# Substitutions in a nanobody against an Alistipes DUF1573 protein

The target is a DUF1573 domain-containing protein from an unclassified Alistipes.

Target sequence: MHGSTDTLRFGRLGSGEIAVLRFQLENTSAKPLVILSTQRSCGCISLDHDAQPLAPGQARTLEMTFDSRGEYGWQLKRMDLILSGAQKPLRIFVEADIE

Starting nanobody, numbered sequentially along the chain: EVQLVESGGGVVQPGGSLRLSCVASRISDDLFAMAWYRQTPGNQRDWLATIIDDGEKRYADSVKGRFTVSRDNAKNTVYLQMNSLRPEDTALYYCRDNLNDYWGQGTLVTVSS

Structure prediction before any mutation:
């Protein structure tokens, strides 16, 4: 476990594959939650998001994309979500084994 | 920005051993995924091994059982212990910070028959 429960494991990918994993973002707070921005450790990962607020208690499915072109071997990457009202980013690790 | 410096390359007989080192030149709390690659002329870099911050390790099938990756967090150093070396292991060896996509300059290993 890499410091959170939000590790997305893409498993084994062939080099050149573009893979998508879906995960849920849940707003457990009493205020609307907005993804303000994302910060990624690698251009090989991306996450589409909109600016629509997520109401308290609701969840939204997000898609993490891993582009394995030019990558080889066992990879660990990081995507930070900058969230409204949060002092710290939500850190998502992304794991893939690229052959 | 992290600068990575490899050392420990050299000339060794088949069946011999070498230990490569990769030193990060500045302290970073993001040295979570460090990897070793190698490259022969005219070929792509081949992945060899990765070690992550919790100590989990993975190896390419071609080196499993012969190479061991390890780290010394106090020294910001990652090692590659290479045993039972073969002439086909001759290559330029690189370490990489796979999380942040930084590469070292490489250290040459020659296994001469």
């Amino acid at each position: 476990m890499h410091g959170s429960t939000d590790t997305l494991r893409f498993g084994r990918l062939g080099s050149g594959e573009i893979a998508v994993l879906r995960f849920q973002l849940e707003n457990t707070s009493a205020k609307p939650l907005v993804i303000l921005s994302t910060q990624r450790s690698c251009g090989c990962i991306s996450l589409d998001h909109d600016a629509q607020p997520l109401a308290p208690g609701q969840a939204r499915t997000l898609e993490m994309t891993f582009d394995s072109r030019g990558e080889y071997g066992w990879q660990l990457k990081r995507m930070d979500l900058i969230l409204s009202g949060a002092q710290k980013p939500l850190r998502i690790f992304v794991e893939a084994d690229i052959e | 920005e992290v600068q990575l410096v490899e050392s420990g390359g050299g000339v060794v007989q088949p069946g011999g051993s070498l230990r490569l080192s990769c030193v990060a030149s500045r302290i970073s709390d993001d040295l979570f995924a460090m990897a070793w690659y190698r490259q022969t002329p005219g070929n792509q870099r081949d992945w060899l091994a990765t070690i992550i911050d919790d100590g989990e390790k993975r190896y390419a099938d071609s080196v499993k059982g012969r190479f061991t990756v390890s780290r010394d967090n106090a020294k910001n150093t990652v090692y590659l212990q290479m045993n039972s070396l073969r002439p086909e292991d001759t290559a330029l060896y690189y370490c990489r910070d796979n999380l942040n996509d930084y590469w070292g300059q490489g250290t040459l290993v020659t296994v001469s028959s």

All structures and binding outcomes here are predictions, with no measurements behind them.

1. What does Leu99Ser do in the nanobody's CDR3 loop? It is predicted to strengthen binding. Leucine rests against target Ser41, Lys77 and Arg78. Serine gives up that packing, keeps the backbone hydrogen bond to Ser41 and adds a hydrogen bond to the backbone of target Leu76. Elsewhere, nanobody Asp53 and Asn100 gain hydrogen bonds to target His2 and Arg78, respectively. A small polar side chain may let the loop settle better, and this mutant becomes the parent sequence.

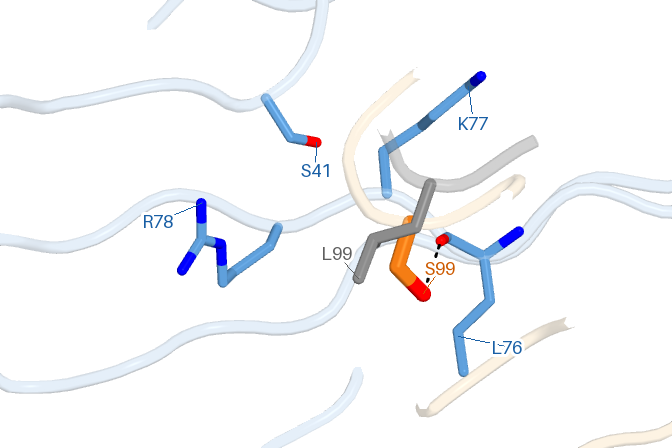
Leu99Ser, with the old side chain in gray, the new one in orange, and target Ser41, Leu76, Lys77 and Arg78 in blue. Each close-up shows one of several predicted models, with close polar atoms joined by dashes; the text follows the consensus of the predictions, so the two can differ.

2. How does Arg58Pro fare in CDR2? The predicted effect is strongly negative. Arginine lies against target Trp74 and forms salt bridges with target Glu95 and Asp97. The mutant has no reliable modelled pose, but proline lacks both the reach and the charge for those contacts, and it may also distort the backbone.

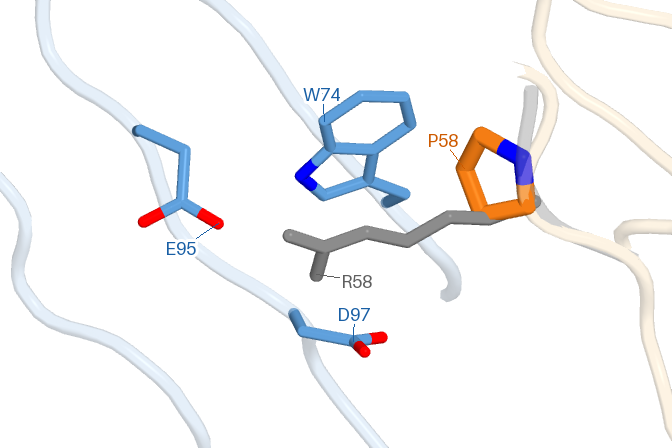
Arg58Pro laid onto the parent's pose, beside target Trp74, Glu95 and Asp97.

3. What about Thr50Arg, also in CDR2? It is predicted to destabilize the complex severely. Threonine touches target Trp74 and hydrogen-bonds to its backbone. The mutant cannot be placed with confidence, but a long, charged side chain probably fits poorly where a short one sits so close to the target.

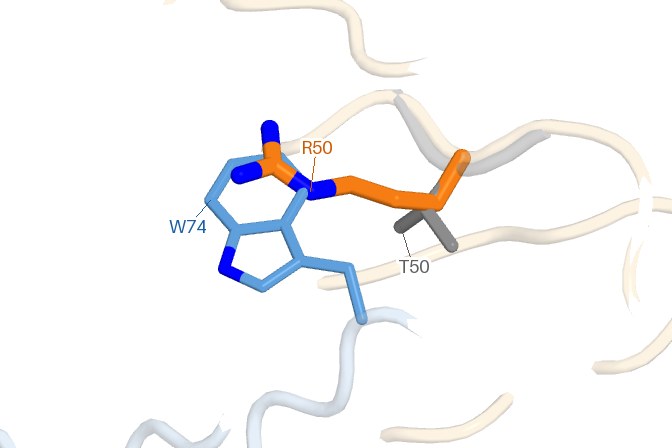
Thr50Arg superimposed on the parent's pose, with target Trp74.

4. Does Asp101Tyr in CDR3 change anything? Yes, it brings a predicted loss. Aspartate only grazes target Ser41, and the position of the tyrosine is uncertain, so the contacts do not explain this result.

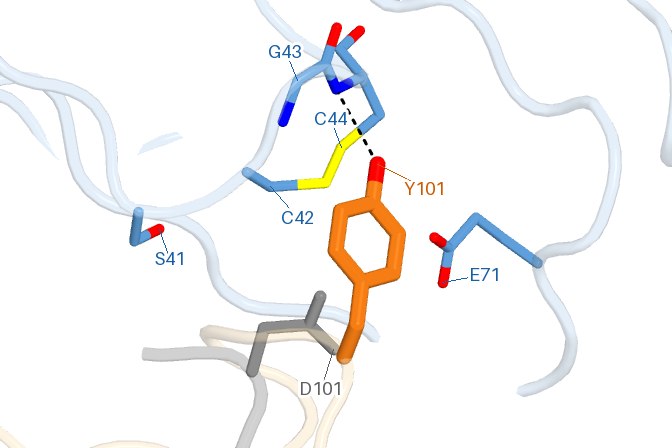
Asp101Tyr near target Ser41, Cys42, Cys44 and Glu71.

5. What follows from Asn98Thr in the same loop? Predicted binding is essentially unchanged. Both residues contact target Gln75 and make a backbone hydrogen bond to target Lys77, while a hydrogen bond to the target's backbone moves from Trp74 to Leu76. The trade looks even, and the parent sequence keeps asparagine.

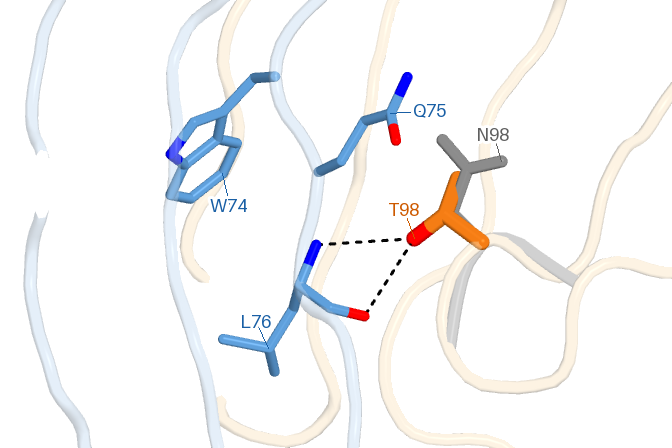
Asn98Thr alongside target Trp74, Gln75 and Leu76.

6. How does CDR2 respond to Glu56Leu? The substitution is predicted to weaken binding. Glutamate leans on target Trp74, and leucine might seem a natural partner for an aromatic ring. With no dependable structure for the mutant, the cause is unclear, though this spot may prefer a side chain with a polar tip.

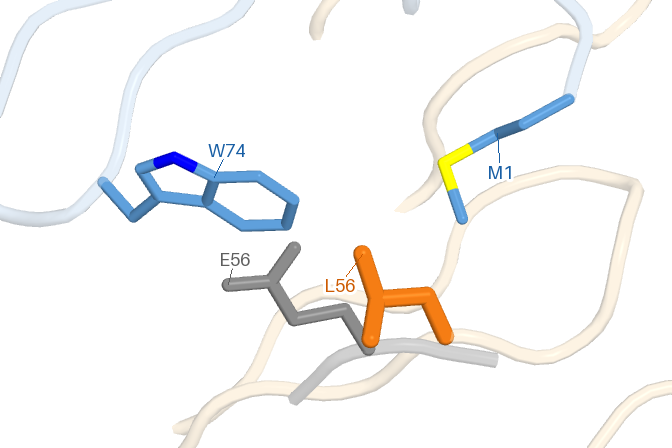
Glu56Leu with target Met1 and Trp74.

7. What happens when Asp30Asn, Thr50Ile and Ile52Phe come together? The result is a large predicted loss. In the parent sequence, Asp30 forms a salt bridge with target Arg91, Thr50 bonds to the backbone of target Trp74, and Ile52 touches target His2 and Trp74. The mutant, whose pose is unresolved, removes a charge and a hydroxyl while adding bulk, and this comparison cannot separate those effects.

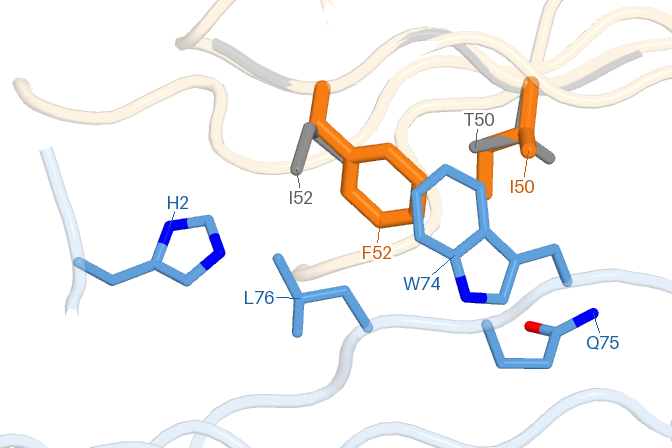
Ile52Phe and Thr50Ile laid onto the parent's pose, near target His2, Trp74, Gln75 and Leu76.

8. What is the effect of Ala33Pro in CDR1? Predicted binding falls sharply. Alanine's methyl group sits against target Leu76. No trustworthy pose emerges with proline, whose ring may crowd that contact or alter the local backbone.

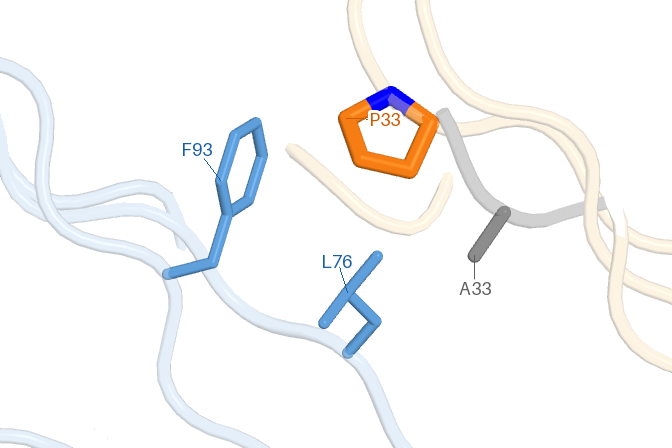
Ala33Pro beside target Leu76 and Phe93.

9. How does Thr50Ile behave alone? It is predicted to weaken binding greatly, so it could account for the loss in mutant 7, although that does not clear the other two substitutions. The mutant's geometry is uncertain. Isoleucine branches like threonine but is larger and has no hydroxyl, which suggests that small size, the bond to the target Trp74 backbone, or both matter here.

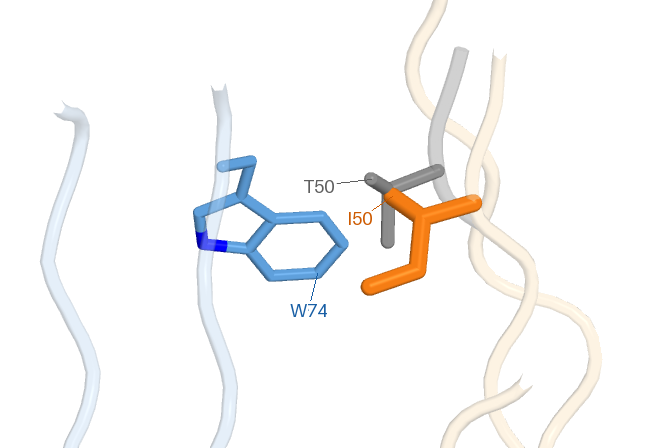
Thr50Ile next to target Trp74.

10. Where does Arg58Leu lead? It leads to a large predicted loss. Leucine could in principle still cover target Trp74, though the model settles on no clear arrangement. It cannot form arginine's salt bridges with target Glu95 and Asp97, so hydrophobic contact alone appears insufficient.

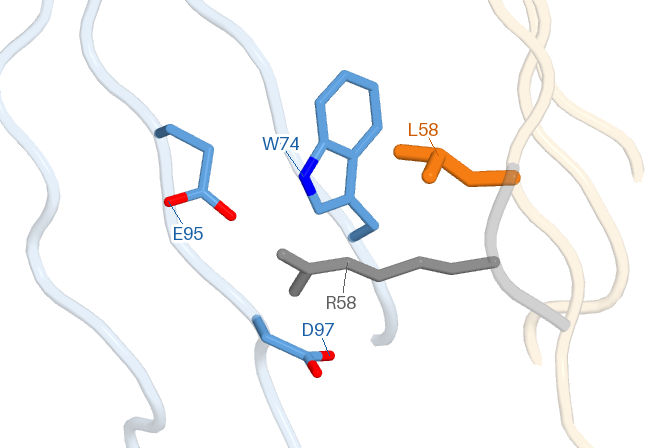
Arg58Leu with target Trp74, Glu95 and Asp97.

11. And Arg58Gln? The predicted effect is negative, though milder than with proline or leucine. The pose is again unreliable. Glutamine is polar and might tolerate the acidic target Glu95 and Asp97 better, but a neutral amide cannot replace the salt bridges.

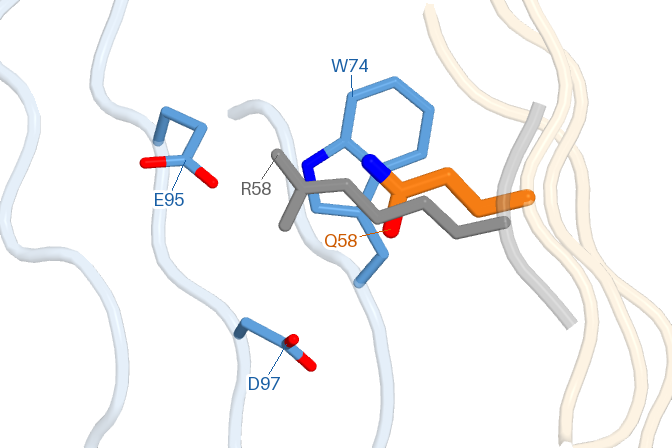
Arg58Gln near target Trp74, Glu95 and Asp97.

12. What do Ala33Tyr, Thr50Val and Arg58Lys do in combination? They are predicted to destabilize the complex markedly. Tyrosine puts a large ring where alanine meets target Leu76, valine lacks the hydroxyl that bonds to target Trp74, and lysine preserves the charge facing target Glu95 and Asp97. The first two look more disruptive chemically, but the mutant has no firm pose and isolates none of them.

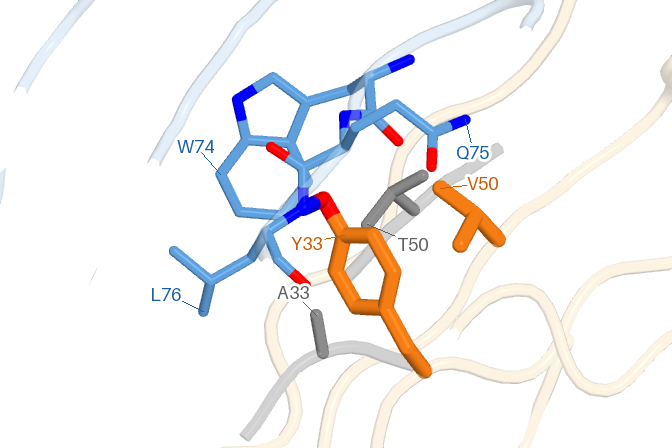
Ala33Tyr and Thr50Val beside target Trp74, Gln75 and Leu76.

13. How about Phe32Trp, Ala33Leu and Asp54Glu together? The predicted loss is large. In the parent sequence, Phe32 meets target Phe93, Ala33 meets target Leu76, and Asp54 has no consistent partner. Enlarging two neighboring side chains may overfill this hydrophobic patch, but with three substitutions and no credible pose, that remains a guess.

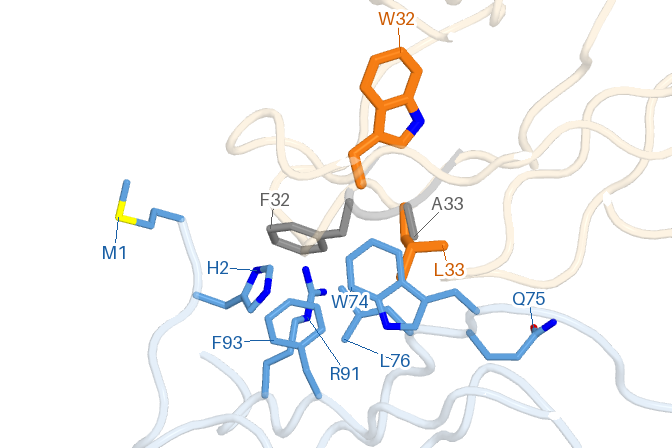
Phe32Trp and Ala33Leu superimposed on the parent's pose, with target residues including Trp74, Leu76, Arg91 and Phe93.

14. What does Arg58Lys do by itself? It gives a predicted gain and enters the parent sequence. Like arginine, lysine lies against target Trp74 and pairs with target Glu95 and Asp97, so the contacts do not show why it does better. Given the three neutral replacements, positive charge seems to be what this position needs. The loss in mutant 12 now points toward its other two substitutions.

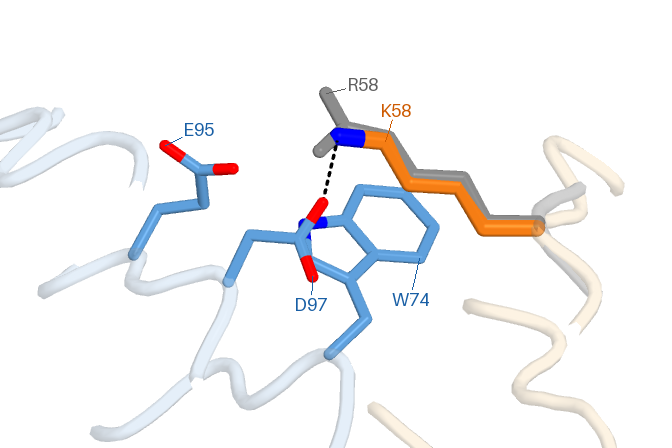
Arg58Lys alongside target Trp74, Glu95 and Asp97.

15. What comes of Asp53Phe in CDR2? It is predicted to stabilize the complex. Aspartate's hydrogen bond to target His2 disappears, and the phenyl ring instead nestles against target Leu76 and Phe93. Covering these hydrophobic side chains is plausibly worth more than the polar contact it replaces. Phe53 is carried forward.

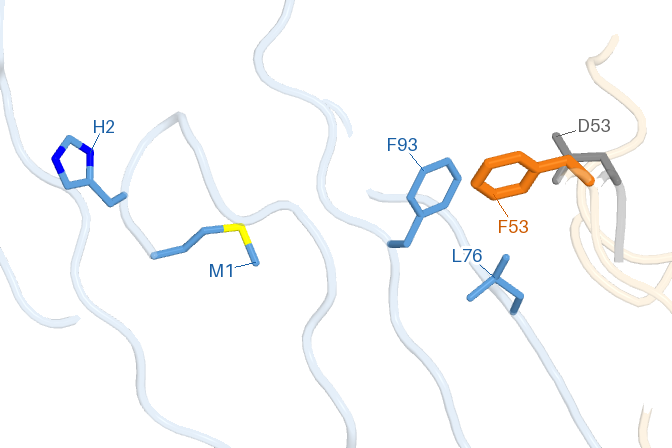
Asp53Phe with target Met1, His2, Leu76 and Phe93.

16. How do Ile52Leu, Asn100Arg and Asp101Arg fare as a set? The predicted effect is positive, and all three are kept. Leu52 touches target Trp74 and Leu76 as isoleucine does, and Arg100 merely brushes target Ser41. In the current parent sequence, Asp101 pairs with target Lys77 but sits near the like-charged target Glu71; Arg101 instead forms a salt bridge with Glu71 and retains contact with target Cys42. Meanwhile, the salt bridge to target Arg91 passes from nanobody Asp30 to Asp29, which also comes near the like-charged target Asp80. The charge reversal at 101 is a tempting explanation, but no mutant tests it alone.

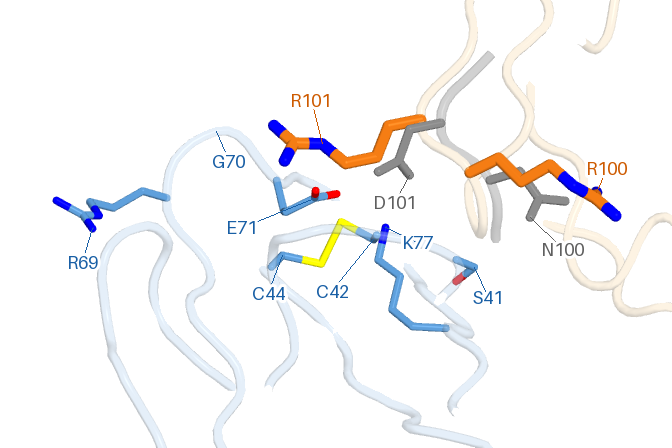
Asp101Arg and Asn100Arg near target Ser41, Cys42, Glu71 and Lys77.

The best design overall is mutant 16, which carries Ile52Leu, Asp53Phe, Arg58Lys, Leu99Ser, Asn100Arg and Asp101Arg. Its interface is modelled with confidence, and it is predicted to bind far more strongly than the starting nanobody.

Final sequence: EVQLVESGGGVVQPGGSLRLSCVASRISDDLFAMAWYRQTPGNQRDWLATILFDGEKKYADSVKGRFTVSRDNAKNTVYLQMNSLRPEDTALYYCRDNSRRYWGQGTLVTVSS

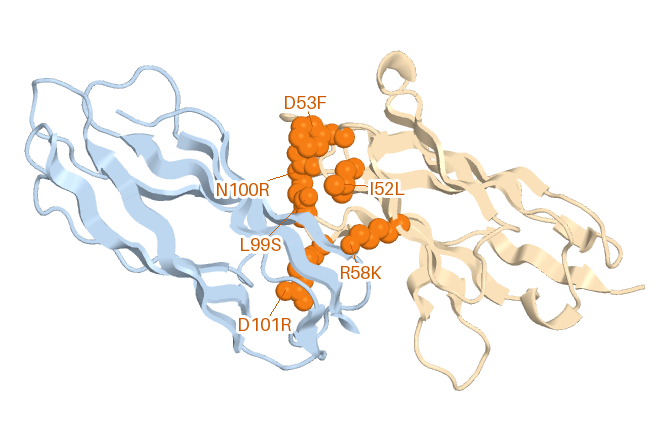
The final complex, with the target in pale blue, the nanobody in pale orange and the side chains that differ from the start as orange spheres.

What does this target want from a binder? The predictions favor a close fit along the target strand from Trp74 to Lys77, with small polar side chains bonding to its backbone: threonine at nanobody position 50, asparagine or threonine at 98, and serine at 99. Hydrophobic packing surrounds these bonds, with nanobody Trp47 and Leu52 on target Trp74, and nanobody Phe32, Ala33 and Phe53 over the patch formed by target Leu76 and Phe93. Nanobody Tyr37, never varied here, adds hydrogen bonds to target Tyr72 and Gln75.

The predictions also favor positive charge opposite the target's acidic groups. Lysine is the best residue tried at nanobody position 58, where it retains the salt bridge to target Asp97 in the final model. Nanobody Arg96 and Arg101 both pair with target Glu71, though their individual contributions are untested. The models argue against a neutral residue at nanobody position 58, leucine at 56, tyrosine at 101, proline at 33 and replacing Thr50 with a bulkier residue that lacks its hydroxyl. Larger side chains at 33 are also suspect, although they appear only in combinations.